Mutations in an antibody Fv modelled against acetolactate synthase

The target is acetolactate synthase, represented by this sequence: MKRTLHLKVTDQVSTLNRITSAFVRLQYNINELTVKPAKEEGFSDMFIVANIKDEKILKVLIAKLKKQVNVLEIKDITPEEV

The starting heavy and light chains, each numbered sequentially, are: VH: QVQLVQSGAEVKKPGSSVKVSCKASGGTFSHDEISWVRQAPGQGLEWMGSIYIVIGLPNYAQKFQGRVTITADESTSTAYMELSSLRSEDTAVYYCARGEFFGAPHWGQGTLVTVSS VL: DIQMTQSPSSVSASVGDRVTITCRASQGVSNFLNWYQQKPGKAPKLLIYAAKKLQSGVPSRFSGSGSGTDFTLTISSLQPEDFATYYCQQDYRYSTFGQGTKVEIK

Modelled complex:
């Protein structure tokens, strides 16, 4: 299932690599990635579109991403299909 | 500071549409989630939907799916909510709110939409 | 949709009273729970976000607690300016407000 995740992340050199590597280790393909500076200095807003098998796997992925030192917050913002 | 200014009150007939604007000033518009929340007279708050501006991603409450369209224009720092097929029960004050990761600290002044025959 | 149920629907209280408002989600919302205050004719004002965090400029007599499905807003010593309607809001998936709790002068 196609999911859109909104992350607030640290604006550090290794942040993008660490987060994308987490997807590679879990064997999830990133379909879209958008990174913009956040309102707060030193942080960025990151939007990731990926195909995730099911809701249980999504909850596990979100939990693992939350453990990353560079990830402050993460939220599933995927619209429901009409 | 961040300020949201909404378009003025409107009186509409059943079956018509209304488009309410919400102009943001102060802060960076493209980073915002803009939500629309309405409140019928004497009633509670009702979330209608939102848009993540930077990726152009709208979300709609199930109740309003198919009748509401939320858009944003970054060049004017303005978000829009259009509600179609208006009924008398759509009479309410419509608020825009600027969200952060949790909650919405900034709200517009509200726009009264009255639907009467 | 995730439904939010507040209780009580109204509370009659005096200045100095401790007021407790509860909010229950129909399914888990983690810490995605916010509290708002609204006075007649005014837009809502954010008080508490992420279940427990106090919004800037909000007096410390307001506090939030809970996680998952059960949440509480507490006003430790009610002031004259606190007579208002209070709403919880989940923003875990889409968003949903509770029906509101009116705090009135006794």
């Amino acid at each position: 299932m196609k999911r859109t995740l909104h992350l607030k992340v640290t604006d550090q050199v290794s942040t993008l690599n660490r987060i994308t590597s987490a997807f590679v280790r879990l064997q999830y393909n990133i379909n879209e990635l958008t990174v913009k500076p956040a309102k707060e200095e030193g942080f960025s807003d990151m939007f990731i579109v990926a195909n995730i098998k099911d809701e249980k796997i999504l909850k596990v992925l979100i939990a693992k991403l939350k453990k990353q030192v560079n990830v402050l917050e993460i939220k599933d913002i995927t619209p429901e299909e009409v | 500071q961040v300020q949201l200014v909404q378009s003025g009150a409107e009186v509409k007939k059943p079956g018509s549409s209304v488009k309410v604007s919400c102009k943001a000033s102060g802060g960076t518009f493209s980073h915002d989630e803009i939500s629309w929340v309405r409140q019928a007279p004497g009633q509670g708050l009702e979330w209608m939907g939102s848009i993540y501006i930077v990726i152009g991603l709208p979300n709609y409450a199930q109740k309003f799916q198919g009748r509401v369209t939320i858009t944003a224009d970054e060049s004017t720092s303005t978000a829009y909510m259009e509600l179609s097929s208006l009924r008398s029960e759509d009479t309410a004050v419509y608020y825009c709110a600027r969200g952060e990761f949790f909650g919405a600290p900034h709200w517009g002044q509200g726009t009264l939409v009255t639907v009467s025959s | 949709d995730i439904q939010m149920t507040q209780s009580p629907s109204s509370v009659s209280a005096s200045v100095g009273d401790r007021v407790t408002i509860t909010c229950r989600a129909s399914q888990g919302v983690s810490n995605f729970l916010n509290w708002y205050q609204q006075k007649p004719g005014k837009a809502p004002k954010l008080l508490i976000y992420a279940a427990k965090k106090l919004q800037s400029g909000v007096p410390s007599r307001f506090s939030g607690s809970g996680s998952g499905t059960d949440f509480t807003l507490t006003i430790s010593s009610l002031q004259p300016e606190d007579f208002a309607t209070y709403y919880c809001q989940q923003d875990y998936r889409y968003s949903t407000f509770g029906q509101g709790t009116k705090v009135e002068i006794k």

All structures and outcomes here are computed predictions that have not been tested experimentally.

Round 1 makes heavy p.Glu33Leu in CDR-H1, where the glutamate has no steady target contact. Predicted association is favored over the starting design, and the mutation is kept. The leucine makes no steady contact either, but light Lys53 and light Asp91 gain salt bridges to target Glu73 and Lys75, respectively. The benefit is probably indirect, perhaps through how the loops settle.

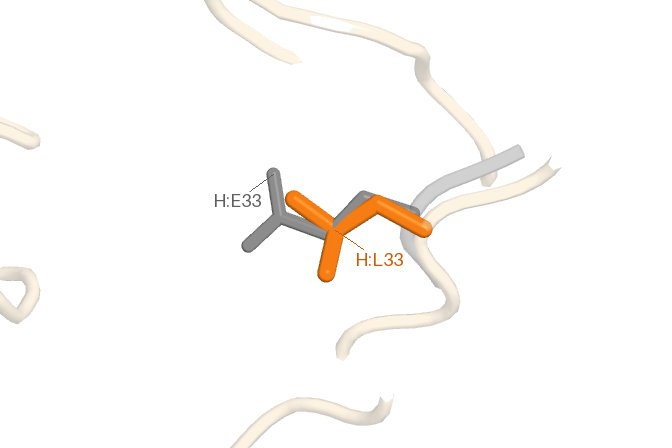
Heavy p.Glu33Leu, with the old side chain gray and the new one orange; target residues, blue in these close-ups, are too distant to appear here. The close-ups each come from a single predicted structure, whose polar contacts are dashed; the discussion ignores those that don't recur across predictions.

Round 2 combines the reversion heavy p.Leu33Glu, at a position without steady contact, with heavy p.Val54Ile in CDR-H2, where valine rests against target Lys36 and Phe47. The pair is predicted to be detrimental to binding and is dropped. Heavy Ile54 exchanges Phe47 for target Thr34, and the salt bridges gained in round 1 disappear. The reversion may be responsible, although it is not isolated here.

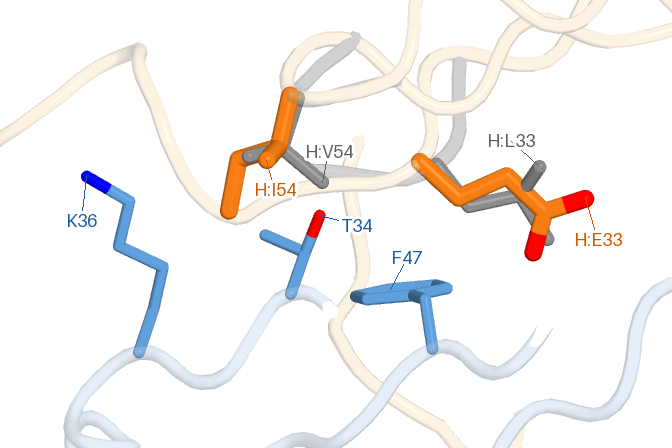
Heavy p.Val54Ile and p.Leu33Glu, with target Thr34, Lys36 and Phe47.

Round 3 tests light p.Phe32His in CDR-L1, where phenylalanine lies against target Lys75. Predicted affinity is level with the best design so far, and phenylalanine stays. Histidine keeps the contact, suggesting that either ring can cover the lysine's hydrocarbon stem.

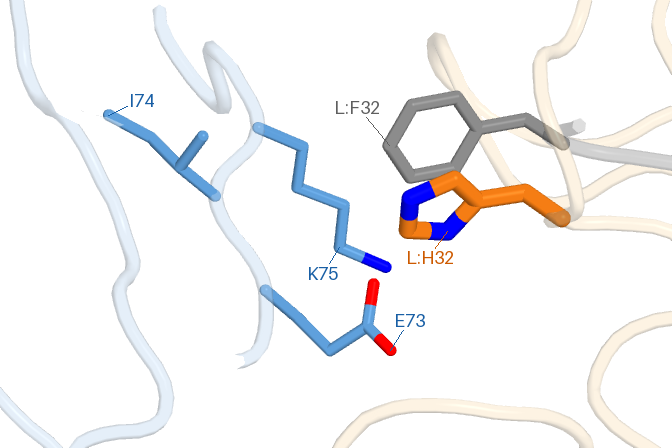
Light p.Phe32His beside target Glu73, Ile74 and Lys75.

Round 4 introduces heavy p.Tyr52His, p.Val54Thr and p.Phe101Leu. In CDR-H2, Tyr52 touches target Phe47 and Ile77, and Val54 touches target Lys36 and Phe47. In CDR-H3, Phe101 spans target His6, Leu7 and Glu73 through Lys75. The variant likely ranks far below the best design so far and is discarded. Heavy Thr54 keeps its partners, but heavy His52 loses Phe47, and heavy Leu101 loses Leu7 and Ile74 while reaching target Lys8. Reduced nonpolar coverage of the target's strands may explain the combined loss.

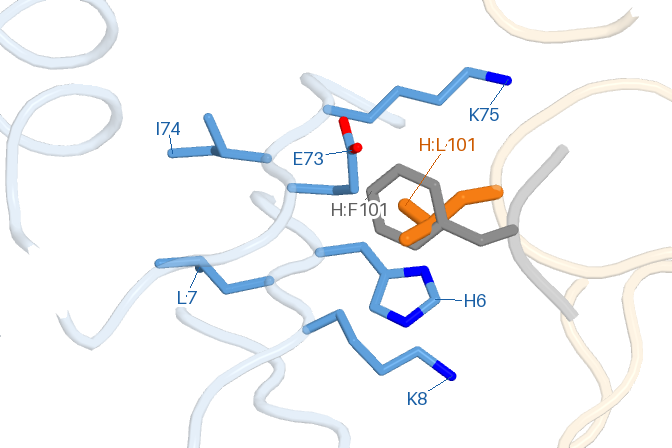
Heavy p.Phe101Leu among target His6, Leu7, Lys8, Glu73, Ile74 and Lys75.

Round 5 makes heavy p.Leu57Asn in CDR-H2, where leucine nestles against target Thr4, Ile77 and Pro79. The binder is predicted to bind much less strongly, so leucine stays. The complex cannot be modelled reliably, leaving the new contacts unknown. A polar amide is probably a poor match for this largely nonpolar patch.

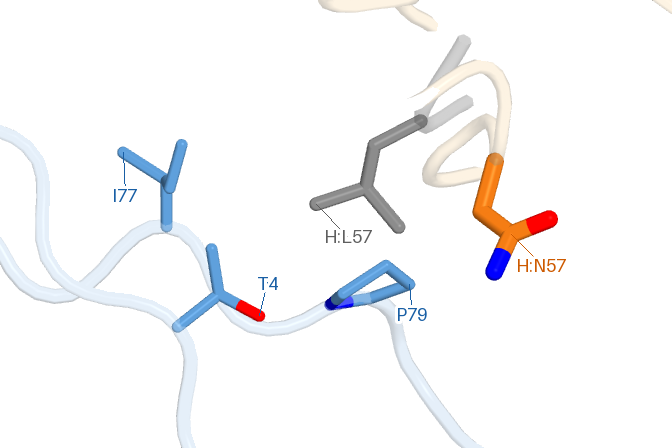
Heavy p.Leu57Asn, with target Thr4, Ile77 and Pro79.

Round 6 tests heavy p.Pro58Ala at the adjacent position, which only grazes target Pro79. Predicted affinity goes up, and alanine is carried forward. It remains just as peripheral, while heavy Asn59 and Glu100 gain hydrogen bonds to the backbone of target Ile77 and Lys39, respectively, and some other contacts lapse. Removing proline's backbone constraint may let CDR-H2 sit more comfortably.

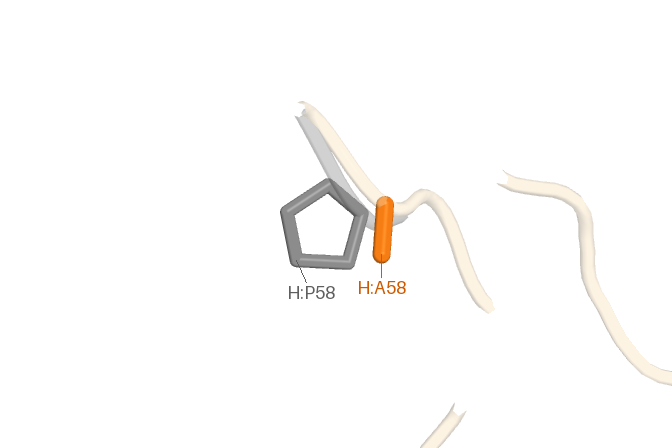
Heavy p.Pro58Ala, with no target residue near enough to draw.

Round 7 combines heavy p.Ala58Ile, p.Phe101Lys and p.His106Glu. Heavy Ala58 and His106 (CDR-H3) merely brush target Pro79 and Lys39, respectively. Heavy Phe101 covers target His6 through Lys8 and Glu73 through Lys75, with a backbone hydrogen bond to Lys75. Modelled association is strongly disfavored relative to the best design so far, and the set is dropped. The peripheral positions remain peripheral, whereas heavy Lys101 retains only Glu73. Losing the ring and putting a positive charge near target lysines is a plausible cause.

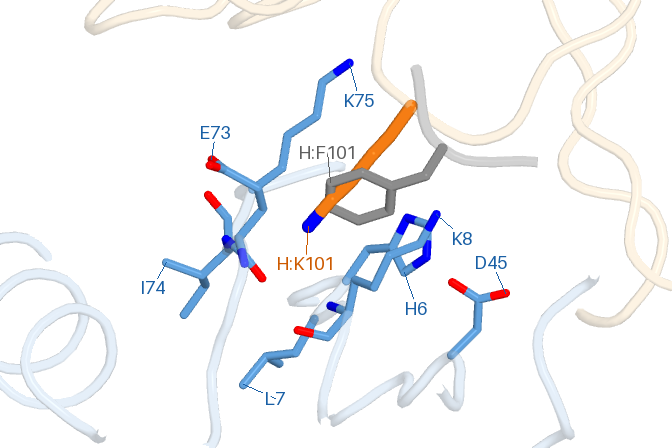
Heavy p.Phe101Lys, with target His6, Leu7, Lys8, Asp45, Glu73, Ile74 and Lys75.

Round 8 pairs heavy p.His31Asp in CDR-H1, where histidine touches target Lys36, with heavy p.Phe101Gln at the same broad patch. Together they are predicted to be highly detrimental, and neither is kept. Heavy Asp31 hardly reaches Lys36, and heavy Gln101 holds only target His6 and Lys8. Every replacement of heavy Phe101 has narrowed its footprint, suggesting a need for the ring, although each came with other mutations.

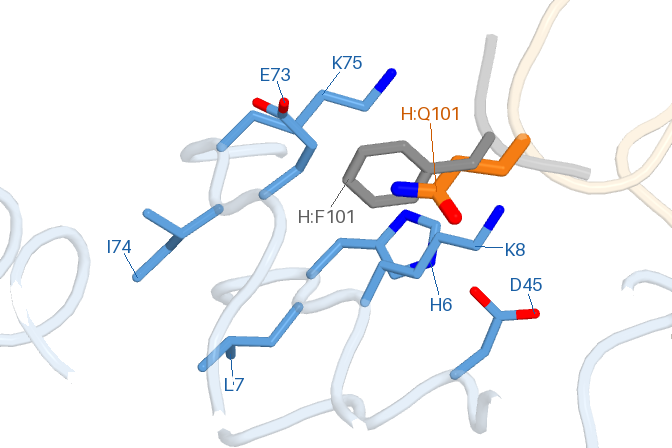
Heavy p.Phe101Gln, with target His6, Leu7, Lys8, Asp45, Glu73, Ile74 and Lys75.

Round 9 makes light p.Tyr92Leu in CDR-L3, at the fringe of target Lys75 and Asp76. Affinity is expected to match the best design so far, and tyrosine stays. Leucine is equally marginal, so this side chain probably contributes little.

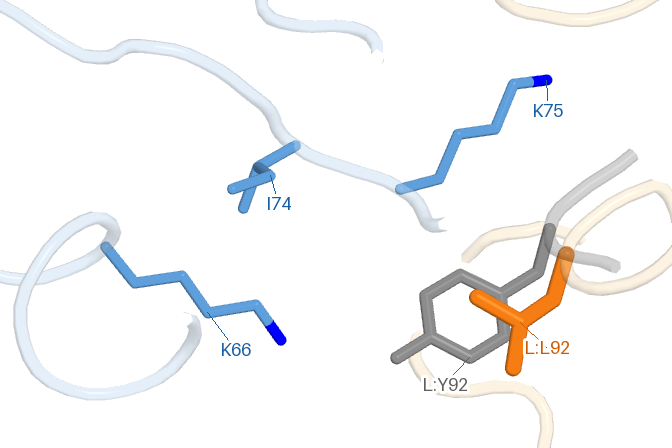
Light p.Tyr92Leu near target Lys66, Ile74 and Lys75.

Round 10 tests heavy p.His106Tyr, where histidine skims target Lys39. The variant likely ranks alongside the best design so far and is not adopted. Tyrosine makes no steady contact, and there was apparently little to lose.

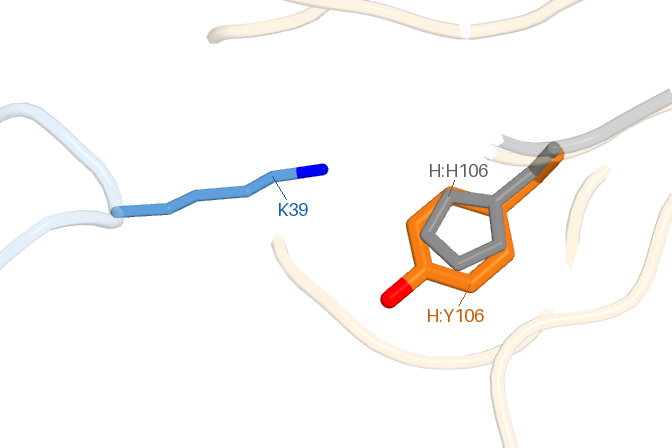
Heavy p.His106Tyr near target Lys39.

Round 11 combines heavy p.Leu57Phe, heavy p.Ala58Thr and light p.Asn31Asp. Heavy Leu57 touches target Thr4 and Pro79, heavy Ala58 grazes Pro79, and light Asn31 in CDR-L1 hydrogen-bonds to target Glu73. The binder is predicted to bind far less strongly, and the set is discarded. Heavy Phe57 adds target Ile77 and heavy Thr58 stays marginal, but light Asp31 loses its bond, and heavy Asn59 and Glu100 lose theirs to the target backbone. Repulsion from Glu73 and displacement by the larger ring could both contribute.

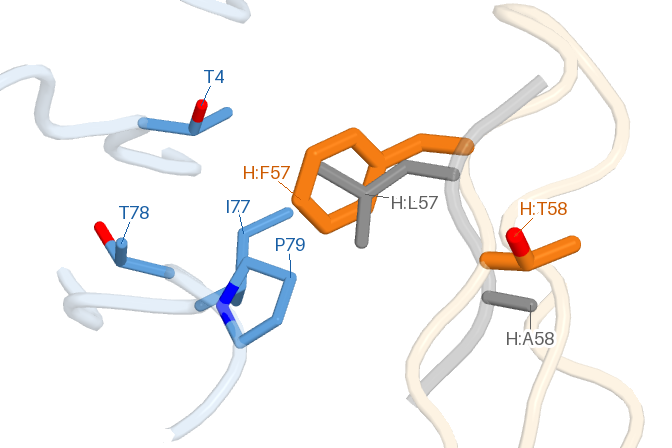
Heavy p.Leu57Phe and p.Ala58Thr, with target Thr4, Ile77, Thr78 and Pro79.

Round 12 makes heavy p.Ile55Leu in CDR-H2, where isoleucine meets target Thr34 and Phe47. Predicted affinity holds steady, and isoleucine stays. Leucine keeps only Phe47, which may be the more important partner, though new contacts elsewhere could be compensating.

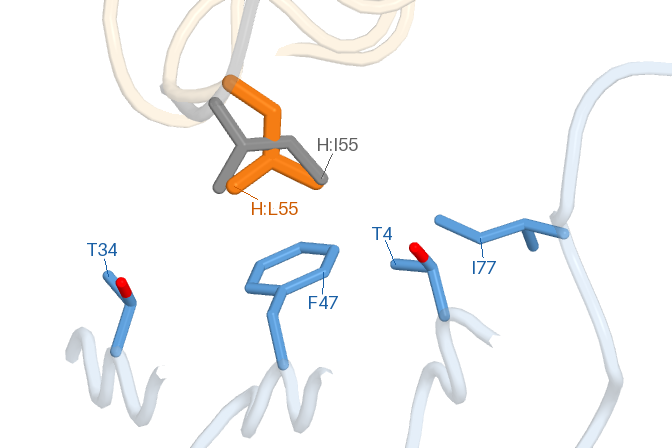
Heavy p.Ile55Leu, with target Thr4, Thr34, Phe47 and Ile77.

Round 13 introduces heavy p.His31Tyr, p.Val54Ile and p.Ala104Ile. His31 touches target Lys36, Val54 touches target Lys36 and Phe47, and Ala104 in CDR-H3 has no steady contact. Predicted association is favored over the best design so far, and all three are kept. Heavy Tyr31 lies against Lys36 and target Pro37, with a backbone hydrogen bond to Lys36. Heavy Ile54 adds target Thr34, this time without losing Phe47, while heavy Ile104 still lacks steady contact. Fuller coverage around Lys36 may explain the gain, but no single mutation can be credited.

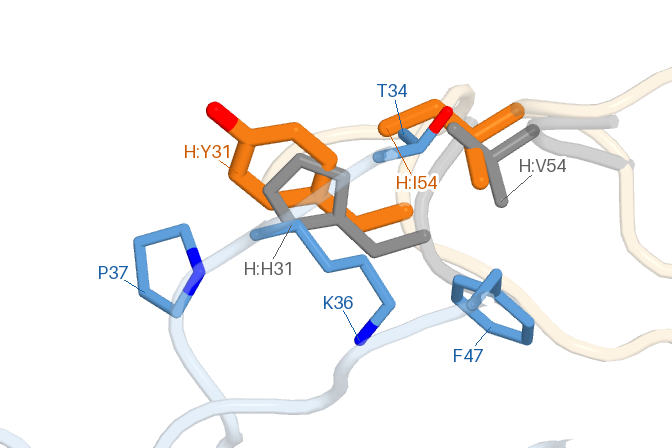
Heavy p.Val54Ile and p.His31Tyr, with target Thr34, Lys36, Pro37 and Phe47.

Round 14 pairs heavy p.Leu57Pro with light p.Phe32Met. The leucine contacts target Thr4, Ile77 and Pro79, and the phenylalanine now contacts target Glu73 and Lys75. The pair is predicted to be severely detrimental and is dropped. No reliable binding arrangement emerges. Proline may distort CDR-H2 while removing leucine's packing, so methionine cannot be judged separately.

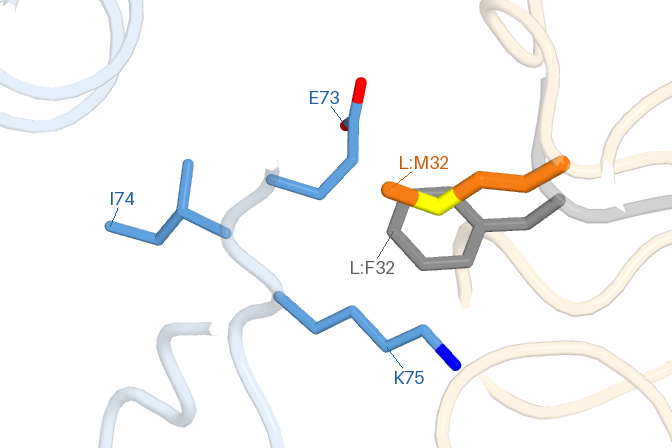
Light p.Phe32Met beside target Glu73, Ile74 and Lys75.

Round 15 tests heavy p.Leu57Tyr alone, against the same patch of target Thr4, Ile77 and Pro79. The binder shows a large predicted loss in affinity, and leucine stays. Tyrosine misses Ile77, and heavy Tyr31, Tyr52 and Ile54 lose target Pro37, His6 and Thr34, respectively. The bulky ring probably shifts the heavy chain, suggesting that shape matters here as well as nonpolar character.

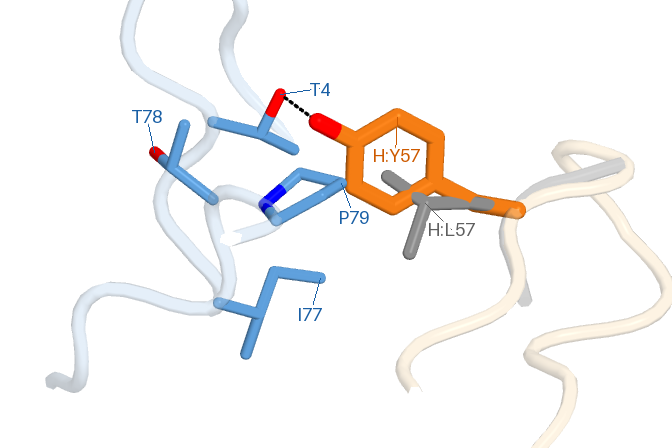
Heavy p.Leu57Tyr, with target Thr4, Ile77, Thr78 and Pro79.

Round 16 makes light p.Asp91Gln in CDR-L3, where the backbone hydrogen-bonds to target Lys75. The variant likely ranks far below the best design so far and is discarded. That bond survives, but heavy Glu100 now pairs with Lys75, and heavy Tyr31 and Ile54 lose contacts around target Lys36. Removing the negative charge may draw Glu100 toward Lys75 and unsettle the interface.

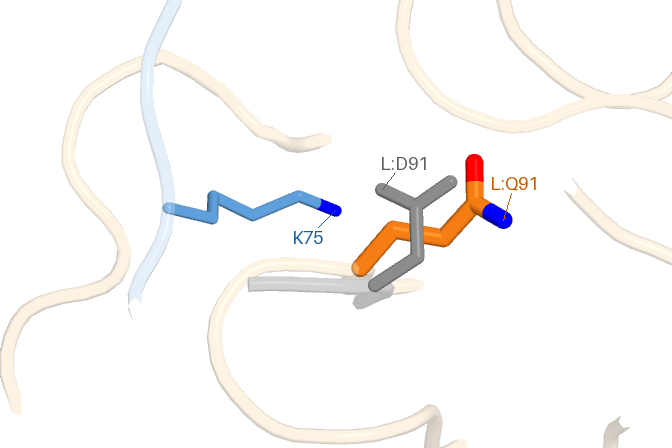
Light p.Asp91Gln beside target Lys75.

Round 17 combines heavy p.Ala58Ile, at the edge of target Pro79, with light p.Phe32Leu, where the ring covers target Glu73 and Lys75. The binder is predicted to bind more strongly, and both are kept. Heavy Ile58 remains marginal and light Leu32 keeps both partners, while heavy Glu100 gains a salt bridge to target Lys36 and a hydrogen bond to the backbone of target Lys39. The mutated residues' own contacts do not explain the gain, which may reflect a small repositioning.

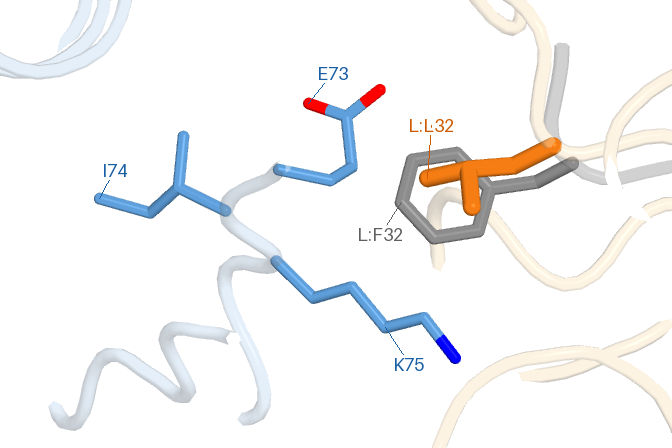
Light p.Phe32Leu beside target Glu73, Ile74 and Lys75.

Round 18 tests light p.Leu32Thr, where leucine spans target Glu73 and Lys75. Predicted affinity falls sharply, and leucine stays. Threonine reaches only Lys75, and heavy Glu100 loses the bonds it gained in round 17. A short polar side chain probably fills this space less well than leucine or a ring.

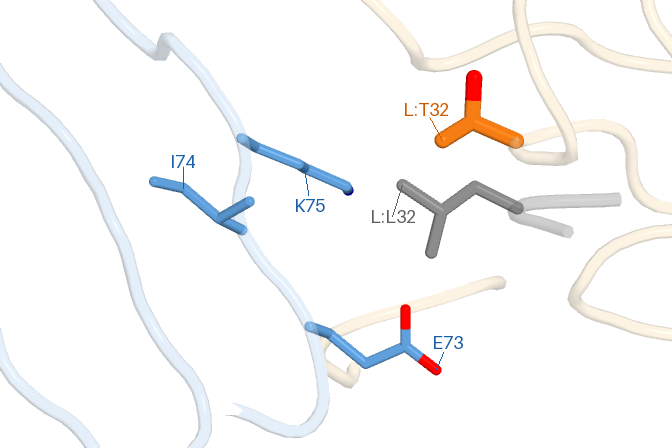
Light p.Leu32Thr beside target Glu73, Ile74 and Lys75.

The best design overall comes from round 17 and is predicted, with a confidently modelled interface, to bind far better than the start. It carries heavy p.His31Tyr, p.Glu33Leu, p.Val54Ile, p.Pro58Ile and p.Ala104Ile, together with light p.Phe32Leu.

Its sequences are: VH: QVQLVQSGAEVKKPGSSVKVSCKASGGTFSYDLISWVRQAPGQGLEWMGSIYIIIGLINYAQKFQGRVTITADESTSTAYMELSSLRSEDTAVYYCARGEFFGIPHWGQGTLVTVSS VL: DIQMTQSPSSVSASVGDRVTITCRASQGVSNLLNWYQQKPGKAPKLLIYAAKKLQSGVPSRFSGSGSGTDFTLTISSLQPEDFATYYCQQDYRYSTFGQGTKVEIK

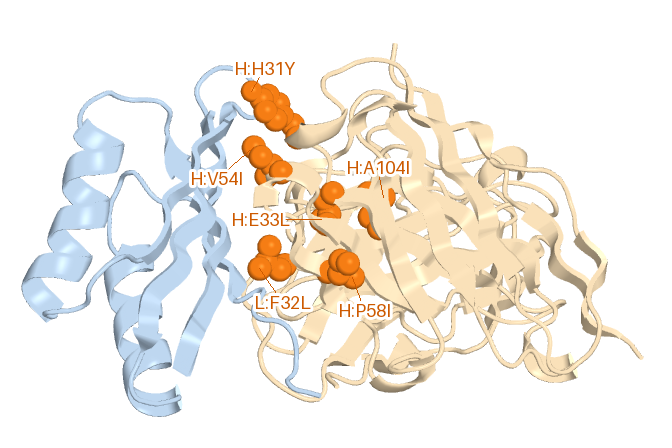
The whole final complex, with the target pale blue, the binder pale orange and side chains that differ from the start as orange spheres.

The predictions favor nonpolar coverage of the target's strands. Heavy position 57 needs leucine against target Thr4, Ile77 and Pro79, and heavy position 101 appears to need phenylalanine across the patch between target His6 and Lys75. Heavy Tyr31, Tyr52, Ile54 and Ile55 cover the surface around target Lys36 and Phe47. Target Lys75 is best met by aspartate at light position 91 and a sizeable side chain at light position 32, with leucine in the best design. Light Arg93 and Tyr94 contact target Asp76 and Thr78 through Glu80, but were never varied.

Away from direct contact, the predictions favor leucine over glutamate at heavy position 33, and alanine or isoleucine over proline at heavy position 58. Light position 92 and heavy position 106 tolerate the single changes tried. The choices to avoid are asparagine or tyrosine at heavy position 57, glutamine at light position 91 and threonine at light position 32. On evidence from combined mutations only, the same goes for proline or phenylalanine at heavy position 57, loss of the ring at heavy position 101, and aspartate at light position 31, beside target Glu73.